# Mutating a minibinder against a Streptomyces SRPBCC protein

The target is an SRPBCC domain-containing protein from Streptomyces, or possibly one domain of it. Its site spans helices, strands and loops.

Target sequence: MRIVETNVTISAPASLVWDILVGFDGYAEWNPFMVKAAGYAEPGERLAITLRQSDTRTMSFKPKVLVAEPGKHLRWIGRLLVPGIFDGMHEFILTETGEGTSLNHKETFSGVLPALMGSKLDSTALGFEQFNQALKSRAESLHSATN

Starting binder, 65 residues: SDEEDERILGEILQRAKNFTKSIRKLVKKLVRLIMNGASLEEIYEAFEEIQEDAESSGNFILGFL

The predicted pose of the binder on its target:
Amino acid sequence: MRIVETNVTISAPASLVWDILVGFDGYAEWNPFMVKAAGYAEPGERLAITLRQSDTRTMSFKPKVLVAEPGKHLRWIGRLLVPGIFDGMHEFILTETGEGTSLNHKETFSGVLPALMGSKLDSTALGFEQFNQALKSRAESLHSATN
Amino acid sequence: SDEEDERILGEILQRAKNFTKSIRKLVKKLVRLIMNGASLEEIYEAFEEIQEDAESSGNFILGFL
């Protein structure tokens, strides 16, 4: 089992950050890592997500939503073929602070292939950091414009 | 080693045993890429190839729907 975990502080309420996070149809407007998304943040739903792999390449997958607690926690699971080959559990955990929101953004990799891939998975954090900074910028811009 | 590689491949192919010969061949290619130190980008391209083959043949039911 390998975990890739990132954190960012966002000067906006958790409810606003949440609305941007689950507004999947809007990802193409702001998200440099998940350049396209569709679906609903409801347990049992399948999302359609397109990740940017490089300047010229993308990858698409359809994870299943496991947790969708408004303003708090979004979790989904993606699997290659069947459980135990390559499983990725993706999470966004929002914590309200006195001055905004703390985002914990992580992936837990499990199965035979992640064990074999090892530290190669750690570069996933680069995409997460791009996601985090873009989400922060959009949330803070929207918050500033209405307050 | 080659022996450890074949054991890992056997475990993965057992989990994928209900998929077509085409999909299992792509899985074998993927395992070889990983063991040969392929980049994360190359590995994820192979993932997408497997998913596309599984979807087009109707064999994606067991996990990645």

The target offers hydrophobic side chains on a loop (Leu80, Leu81, Ile85), a helical stretch (Val112, Leu113, Leu116) and strands (Met59, Phe86), along with the charged Arg46, Arg57 and Lys120. All structures and binding outcomes here are computed predictions, not assay results.

Each variant is made from the running best, initially the starting design, and compared with it. Mutated residues are always the binder's, and their contact partners the target's.

## I8N + Y44L

Q: Binder Ile8 touches target Leu116, while Tyr44 rests against Gln53 and Met59. What do asparagine and leucine do there?

A: The modelled interaction gets weaker. Leu44 keeps both partners, but Asn8 has no lasting contact. Lost hydrophobic cover at either position could be responsible.

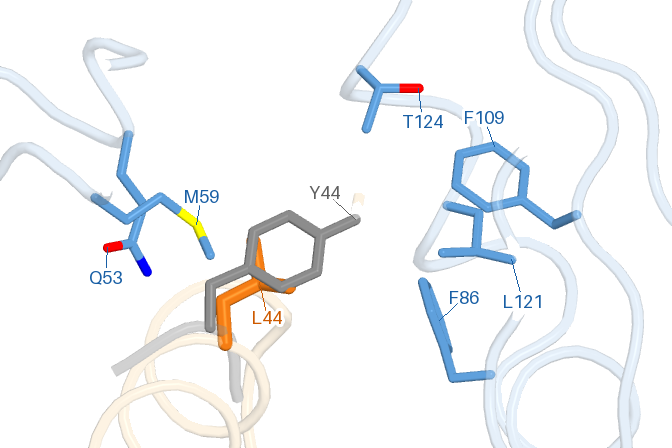
Y44L by target Gln53, Met59 and Phe86, with the old side chain gray, the new orange and target residues blue. In every panel, a dashed line is a polar contact in that particular model; only those that persist from model to model count as bonds in the text.

## E45K + Q51M

Q: Glu45 forms a salt bridge with target Arg57, and Gln51 hydrogen-bonds to the Ser60 backbone. What if they become lysine and methionine?

A: The score is about level, so the running best stays. Lys45 leaves Arg57, while Met51 meets Leu80 and Leu81. New packing may offset the lost polar contacts.

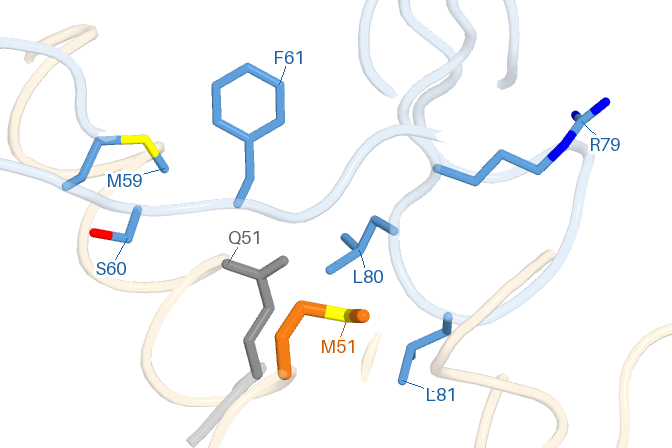
Q51M near target Ser60, Leu80 and Leu81.

## I23N + E41D + E45D

Q: Ile23 touches target Leu81, and both glutamates pair with Arg57. How does a polar residue at 23 fare alongside two shorter acids?

A: This variant is inferior by the score. Asn23 only grazes Leu81, and Asp41 loses its salt bridge, though Asp45 keeps one. Poorer cover of Leu81 plausibly contributes.

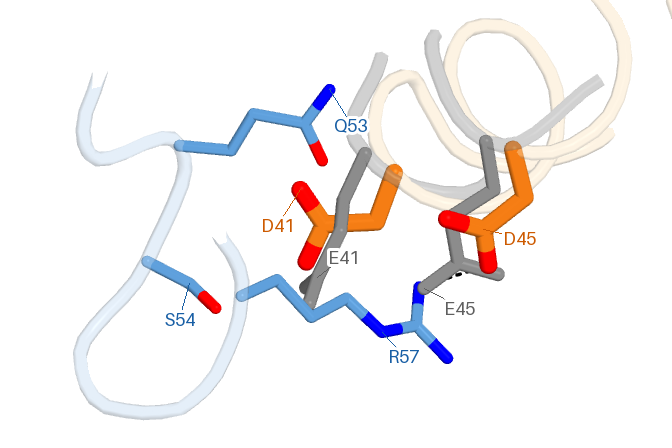
E41D and E45D beside target Gln53, Ser54 and Arg57.

## F19W + A38Y

Q: Phe19 lies against target Leu81 and Val82, and the Ala38 backbone bonds to Lys120. Do larger aromatic residues suit these loop positions?

A: They yield a weaker modelled interaction. Tyr38 retains the bond, while Trp19 trades Leu81 for Gly84 and Ile85. The binder's first helix loses several contacts, suggesting that added bulk shifts it.

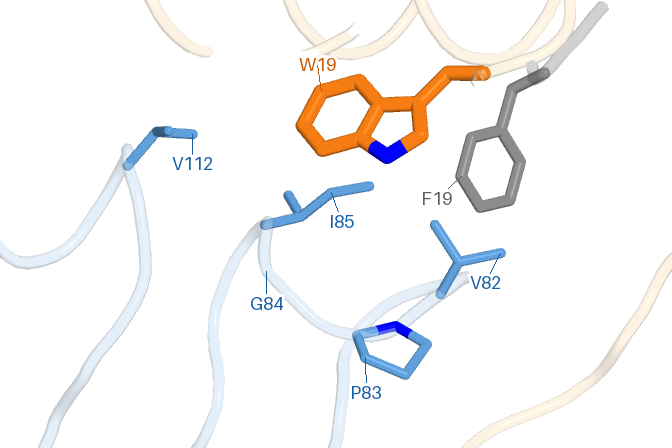
F19W near target Val82, Gly84 and Ile85, with the old binder overlaid on the new pose.

## I12R + R15F + E48K

Q: Ile12 contacts target Ile85, Val112 and Leu113, Arg15 contacts Gly84 and Ile85, and Glu48 bonds to the Ser60 backbone. What follows from changing the charge at all three?

A: By the score, the result is inferior. Arg12 and Phe15 hold no stable contacts, and Lys48 bonds to the Thr58 backbone instead. The hydrophobic patch facing position 12 probably disfavors charge.

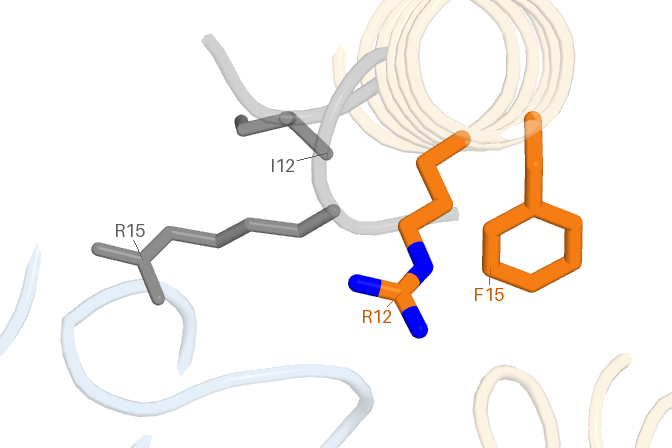
R15F and I12R, with the old binder overlaid on the new pose and no target residue near enough to draw.

## S39F + F47Y + I50S

Q: Ser39 brushes target Lys120, Phe47 sits against Met59, Leu80 and Phe86, and Ile50 covers Leu80 and Leu81. What happens with a ring at 39 and hydroxyls at 47 and 50?

A: The modelled interaction gets much weaker. No reliable bound arrangement emerges, so contacts cannot explain it. Burying hydroxyls against hydrophobic surface is one possible cost.

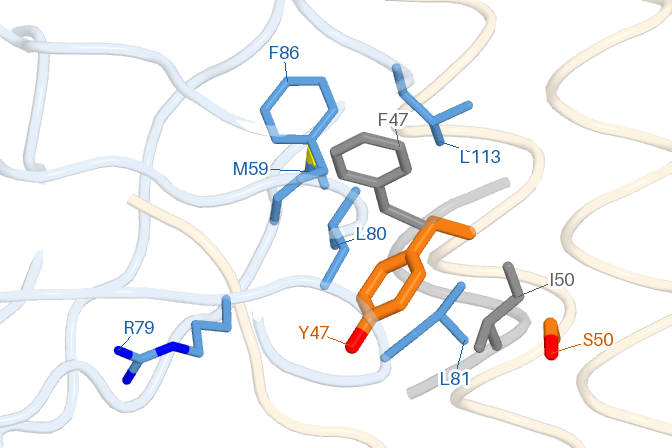
F47Y and I50S with target Met59, Leu80, Leu81 and Phe86.

## I12N + L30W

Q: Ile12 and Leu30 share target Leu113, and Ile12 also reaches Ile85 and Val112. What if one turns polar and the other grows?

A: The variant is far inferior by the score. Trp30 adds Leu80 and Leu81, but Asn12 disengages, and binder Glu11 and Arg15 lose contacts too. The extra packing apparently cannot repay a loosened first helix.

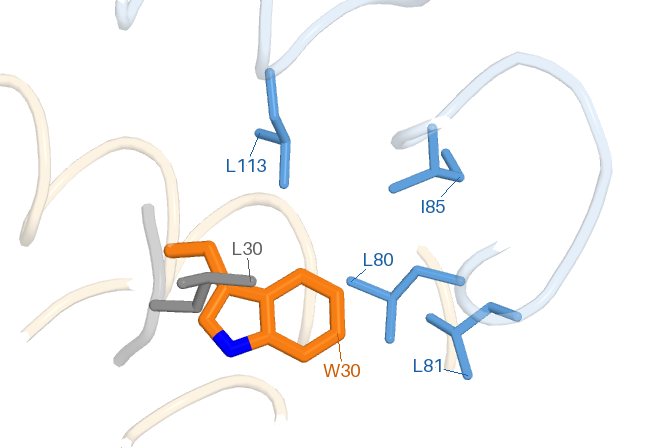
L30W among target Leu80, Leu81, Ile85 and Leu113.

## M35Y + E41Y + Y44L

Q: Met35 touches target Leu116, Glu41 pairs with Arg57, and Tyr44 meets Gln53 and Met59. How does adding two rings and removing another turn out?

A: A much weaker modelled interaction results. Tyr35 loses Leu116, Tyr41 exchanges the salt bridge for a hydrogen bond, and Leu44 keeps its partners. The new rings may fit poorly, though leucine at 44 is again suspect.

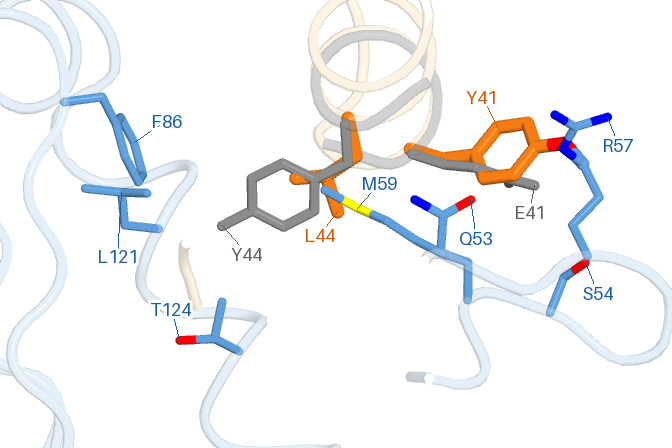
Y44L and E41Y near target Gln53, Arg57 and Met59.

## F47M + F60E + L62T

Q: Phe47 contacts target Met59, Leu80 and Phe86. In the binder's tail, Phe60 has no regular partner and Leu62 skims Leu81. What do methionine, glutamate and threonine bring?

A: The modelled interaction gets stronger, and all three mutations enter the running best. Met47 keeps Leu80 and Phe86, Glu60 remains unpaired, and Thr62 lightly touches several residues, including Lys62 and Arg79. Flexible packing at 47 or a repositioned tail may help, but their effects are not separated.

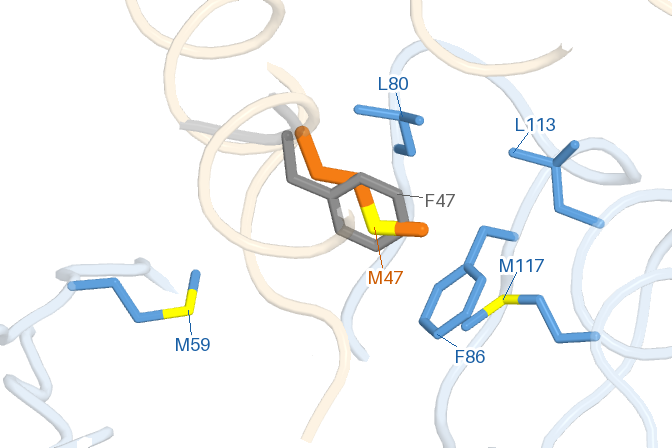
F47M against target Met59, Leu80 and Phe86.

## L30W + A38Y + G63Y

Q: Leu30 touches target Leu113, while the Ala38 and Gly63 backbones bond to Lys120 and Arg79. What do three large aromatics do here?

A: By the score, this design is far inferior. Its placement is too uncertain to read contacts from, so crowding is only a guess.

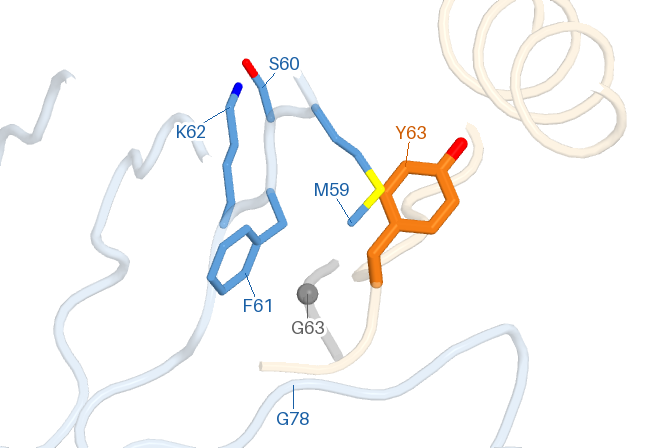
G63Y near target Phe61, Lys62 and Gly78.

## E48F + I61V

Q: Glu48 touches target Met59 and bonds to the Ser60 backbone, and Ile61 touches Leu81. How do phenylalanine and valine compare?

A: The modelled interaction hardly changes, and neither mutation is kept. Phe48 retains Met59 without the bond, while Val61 keeps Leu81 and bonds through its backbone to Arg46. Gains along the tail may balance the loss.

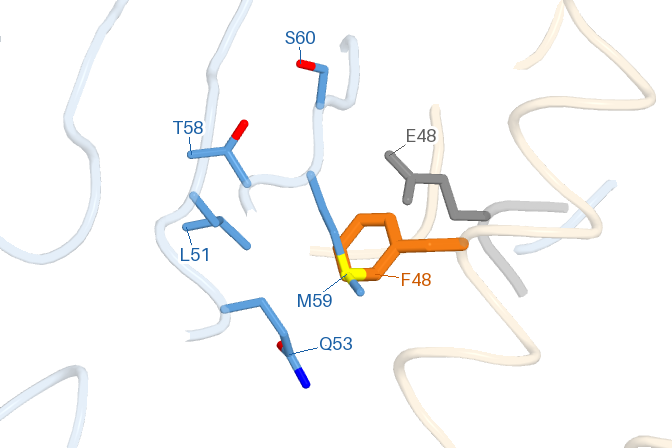
E48F beside target Thr58, Met59 and Ser60.

## L30I + S39T

Q: Leu30 rests on target Leu113, and Ser39 just reaches Lys120. Do two conservative mutations matter?

A: They prove inferior by the score. Ile30 still meets Leu113, Thr39 has no persistent partner, and first-helix contacts rearrange. Branching next to the backbone may disturb the fit.

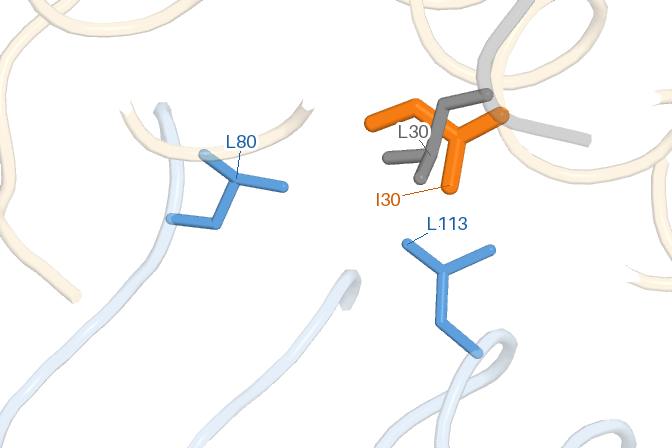
L30I with target Leu80 and Leu113.

## E41Y + Q51Y + G63Q

Q: Glu41 now touches target Gln53, Gln51 grazes Arg79 and Leu81, and Gly63 bonds backbone to backbone with Arg79. What if all three grow?

A: The modelled interaction becomes far weaker. Tyr41 adds Arg57, but Tyr51 only brushes Lys62, and Gln63 loses the backbone bond. The tail may need glycine's small size or flexibility.

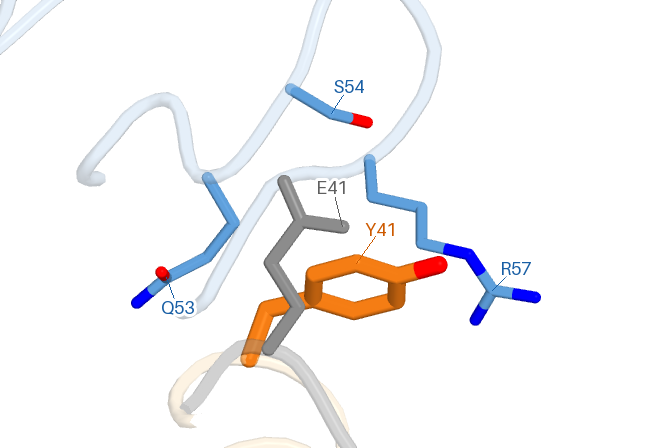
E41Y near target Gln53, Ser54 and Arg57.

## R15K + Y44F

Q: Arg15 lies on target Gly84 and Ile85, and Tyr44 now on Met59 and Phe86. What comes of a smaller cation and a ring without its hydroxyl?

A: This variant is superior by the score and becomes the running best. Lys15 keeps its partners, Phe44 adds Thr124, and binder Thr62 gains a backbone bond to target Lys62. A plain ring may suit this largely hydrophobic pocket, although either mutation could supply the gain.

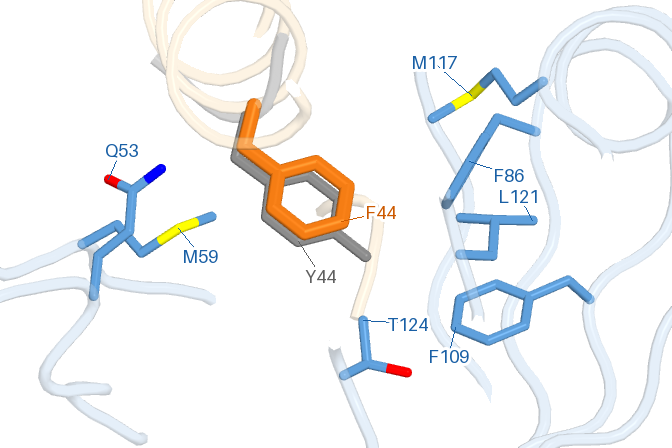
Y44F among target Met59, Phe86 and Thr124.

## K15R + M47F + T62L

Q: Lys15 touches target Gly84 and Ile85, Met47 touches Leu80 and Phe86, and Thr62 bonds to the Lys62 and Arg79 backbones. What does restoring their starting residues do?

A: It makes the modelled interaction much weaker. Arg15 bonds to Gly84 and Phe47 adds Leu113, but Leu62 swaps both bonds for one to the Leu81 backbone. Threonine's hydroxyl probably helps align the tail.

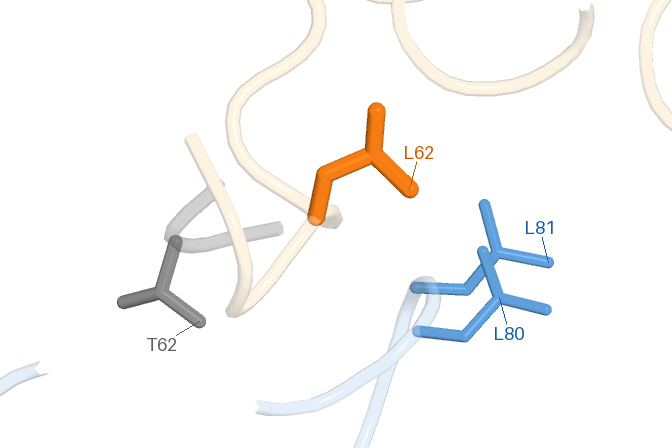
T62L by target Leu80 and Leu81, with the old binder overlaid on the new pose.

## D2E + E48F + L65F

Q: Asp2 has no fixed partner, Glu48 engages target Met59 and Ser60, and Leu65 touches Leu51 and Phe61 while its backbone bonds to Trp76. How do a longer acid and two phenylalanines fare?

A: The score marks them as inferior. Glu2 stays free, Phe48 touches both partners without a hydrogen bond, and Phe65 keeps only Leu51. Since E48F was tolerated alongside I61V, bulk at 65 is the likelier cause.

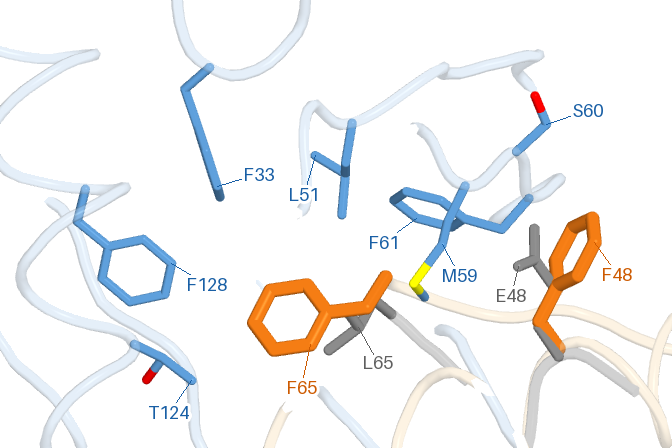
L65F and E48F with target Leu51, Met59, Ser60 and Phe61.

## K15S + A38G

Q: Lys15 covers target Gly84 and Ile85, and the Ala38 backbone bonds to Lys120. What if both shrink?

A: The modelled interaction weakens. Gly38 preserves its bond, but Ser15 merely skims Val82. Serine is probably too short to cover the target's loop.

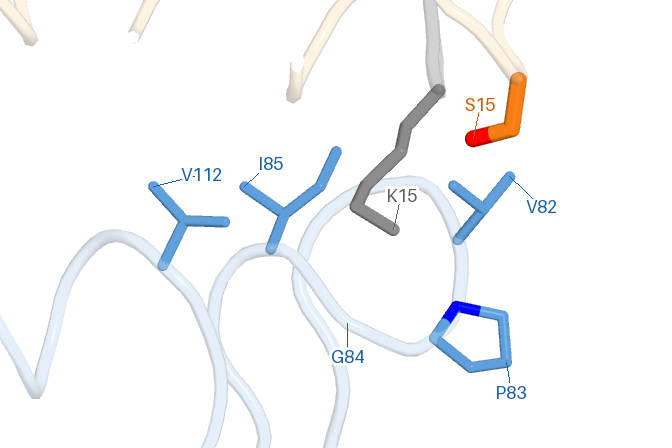
K15S near target Val82, Gly84 and Ile85.

## E48R + E60K

Q: Glu48 engages target Met59 and the Ser60 backbone, and Glu60 now forms a salt bridge with Arg46. What happens when both charges reverse?

A: The outcome is inferior by the score. Arg48 only grazes Thr58, Lys60 loses Arg46, and two backbone bonds from the tail disappear. Positive charge likely suits this basic part of the target poorly.

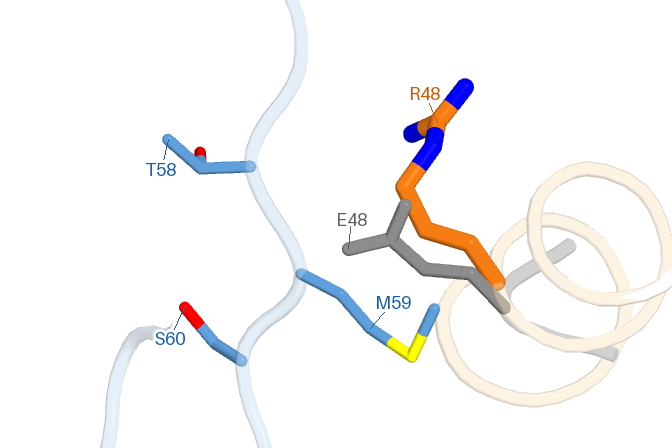
E48R beside target Thr58, Met59 and Ser60.

## What this target wants

The overall best carries R15K + Y44F + F47M + F60E + L62T. Its modelled interaction is far stronger than the starting design's, and its interface is predicted with confidence.

Final sequence: SDEEDERILGEILQKAKNFTKSIRKLVKKLVRLIMNGASLEEIFEAMEEIQEDAESSGNEITGFL

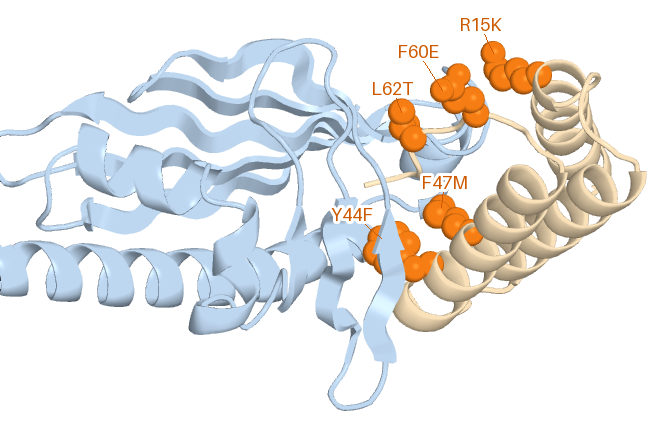
The final complex, with the target pale blue, the binder pale orange and side chains changed from the start as orange spheres.

The predictions favor a broad hydrophobic face. Binder Ile8, Ile12, Leu30, Ile34, Met35 and Ile43 cover the target's helical stretch, while Phe19, Ile23 and Ile50 hold the loop around target Leu81. Binder Phe44 and Met47 meet target Phe86, and a long side chain at binder position 15 covers Gly84 and Ile85.

They also favor a tail secured by backbone hydrogen bonds, with threonine at 62 and glycine at 63, followed by hydrophobic Phe64 and Leu65. Binder Glu45 and Glu60 pair with target Arg57 and Arg46, and Glu48 bonds to Ser60, although the acids at 45 and 48 are each replaceable in one combination.

Disfavored variants put polar residues on the hydrophobic face, bulkier ones at 19, 30, 63 or 65, leucine at 44, or positive charge at 48 and 60. Because every mutation comes with others, these preferences remain inferences.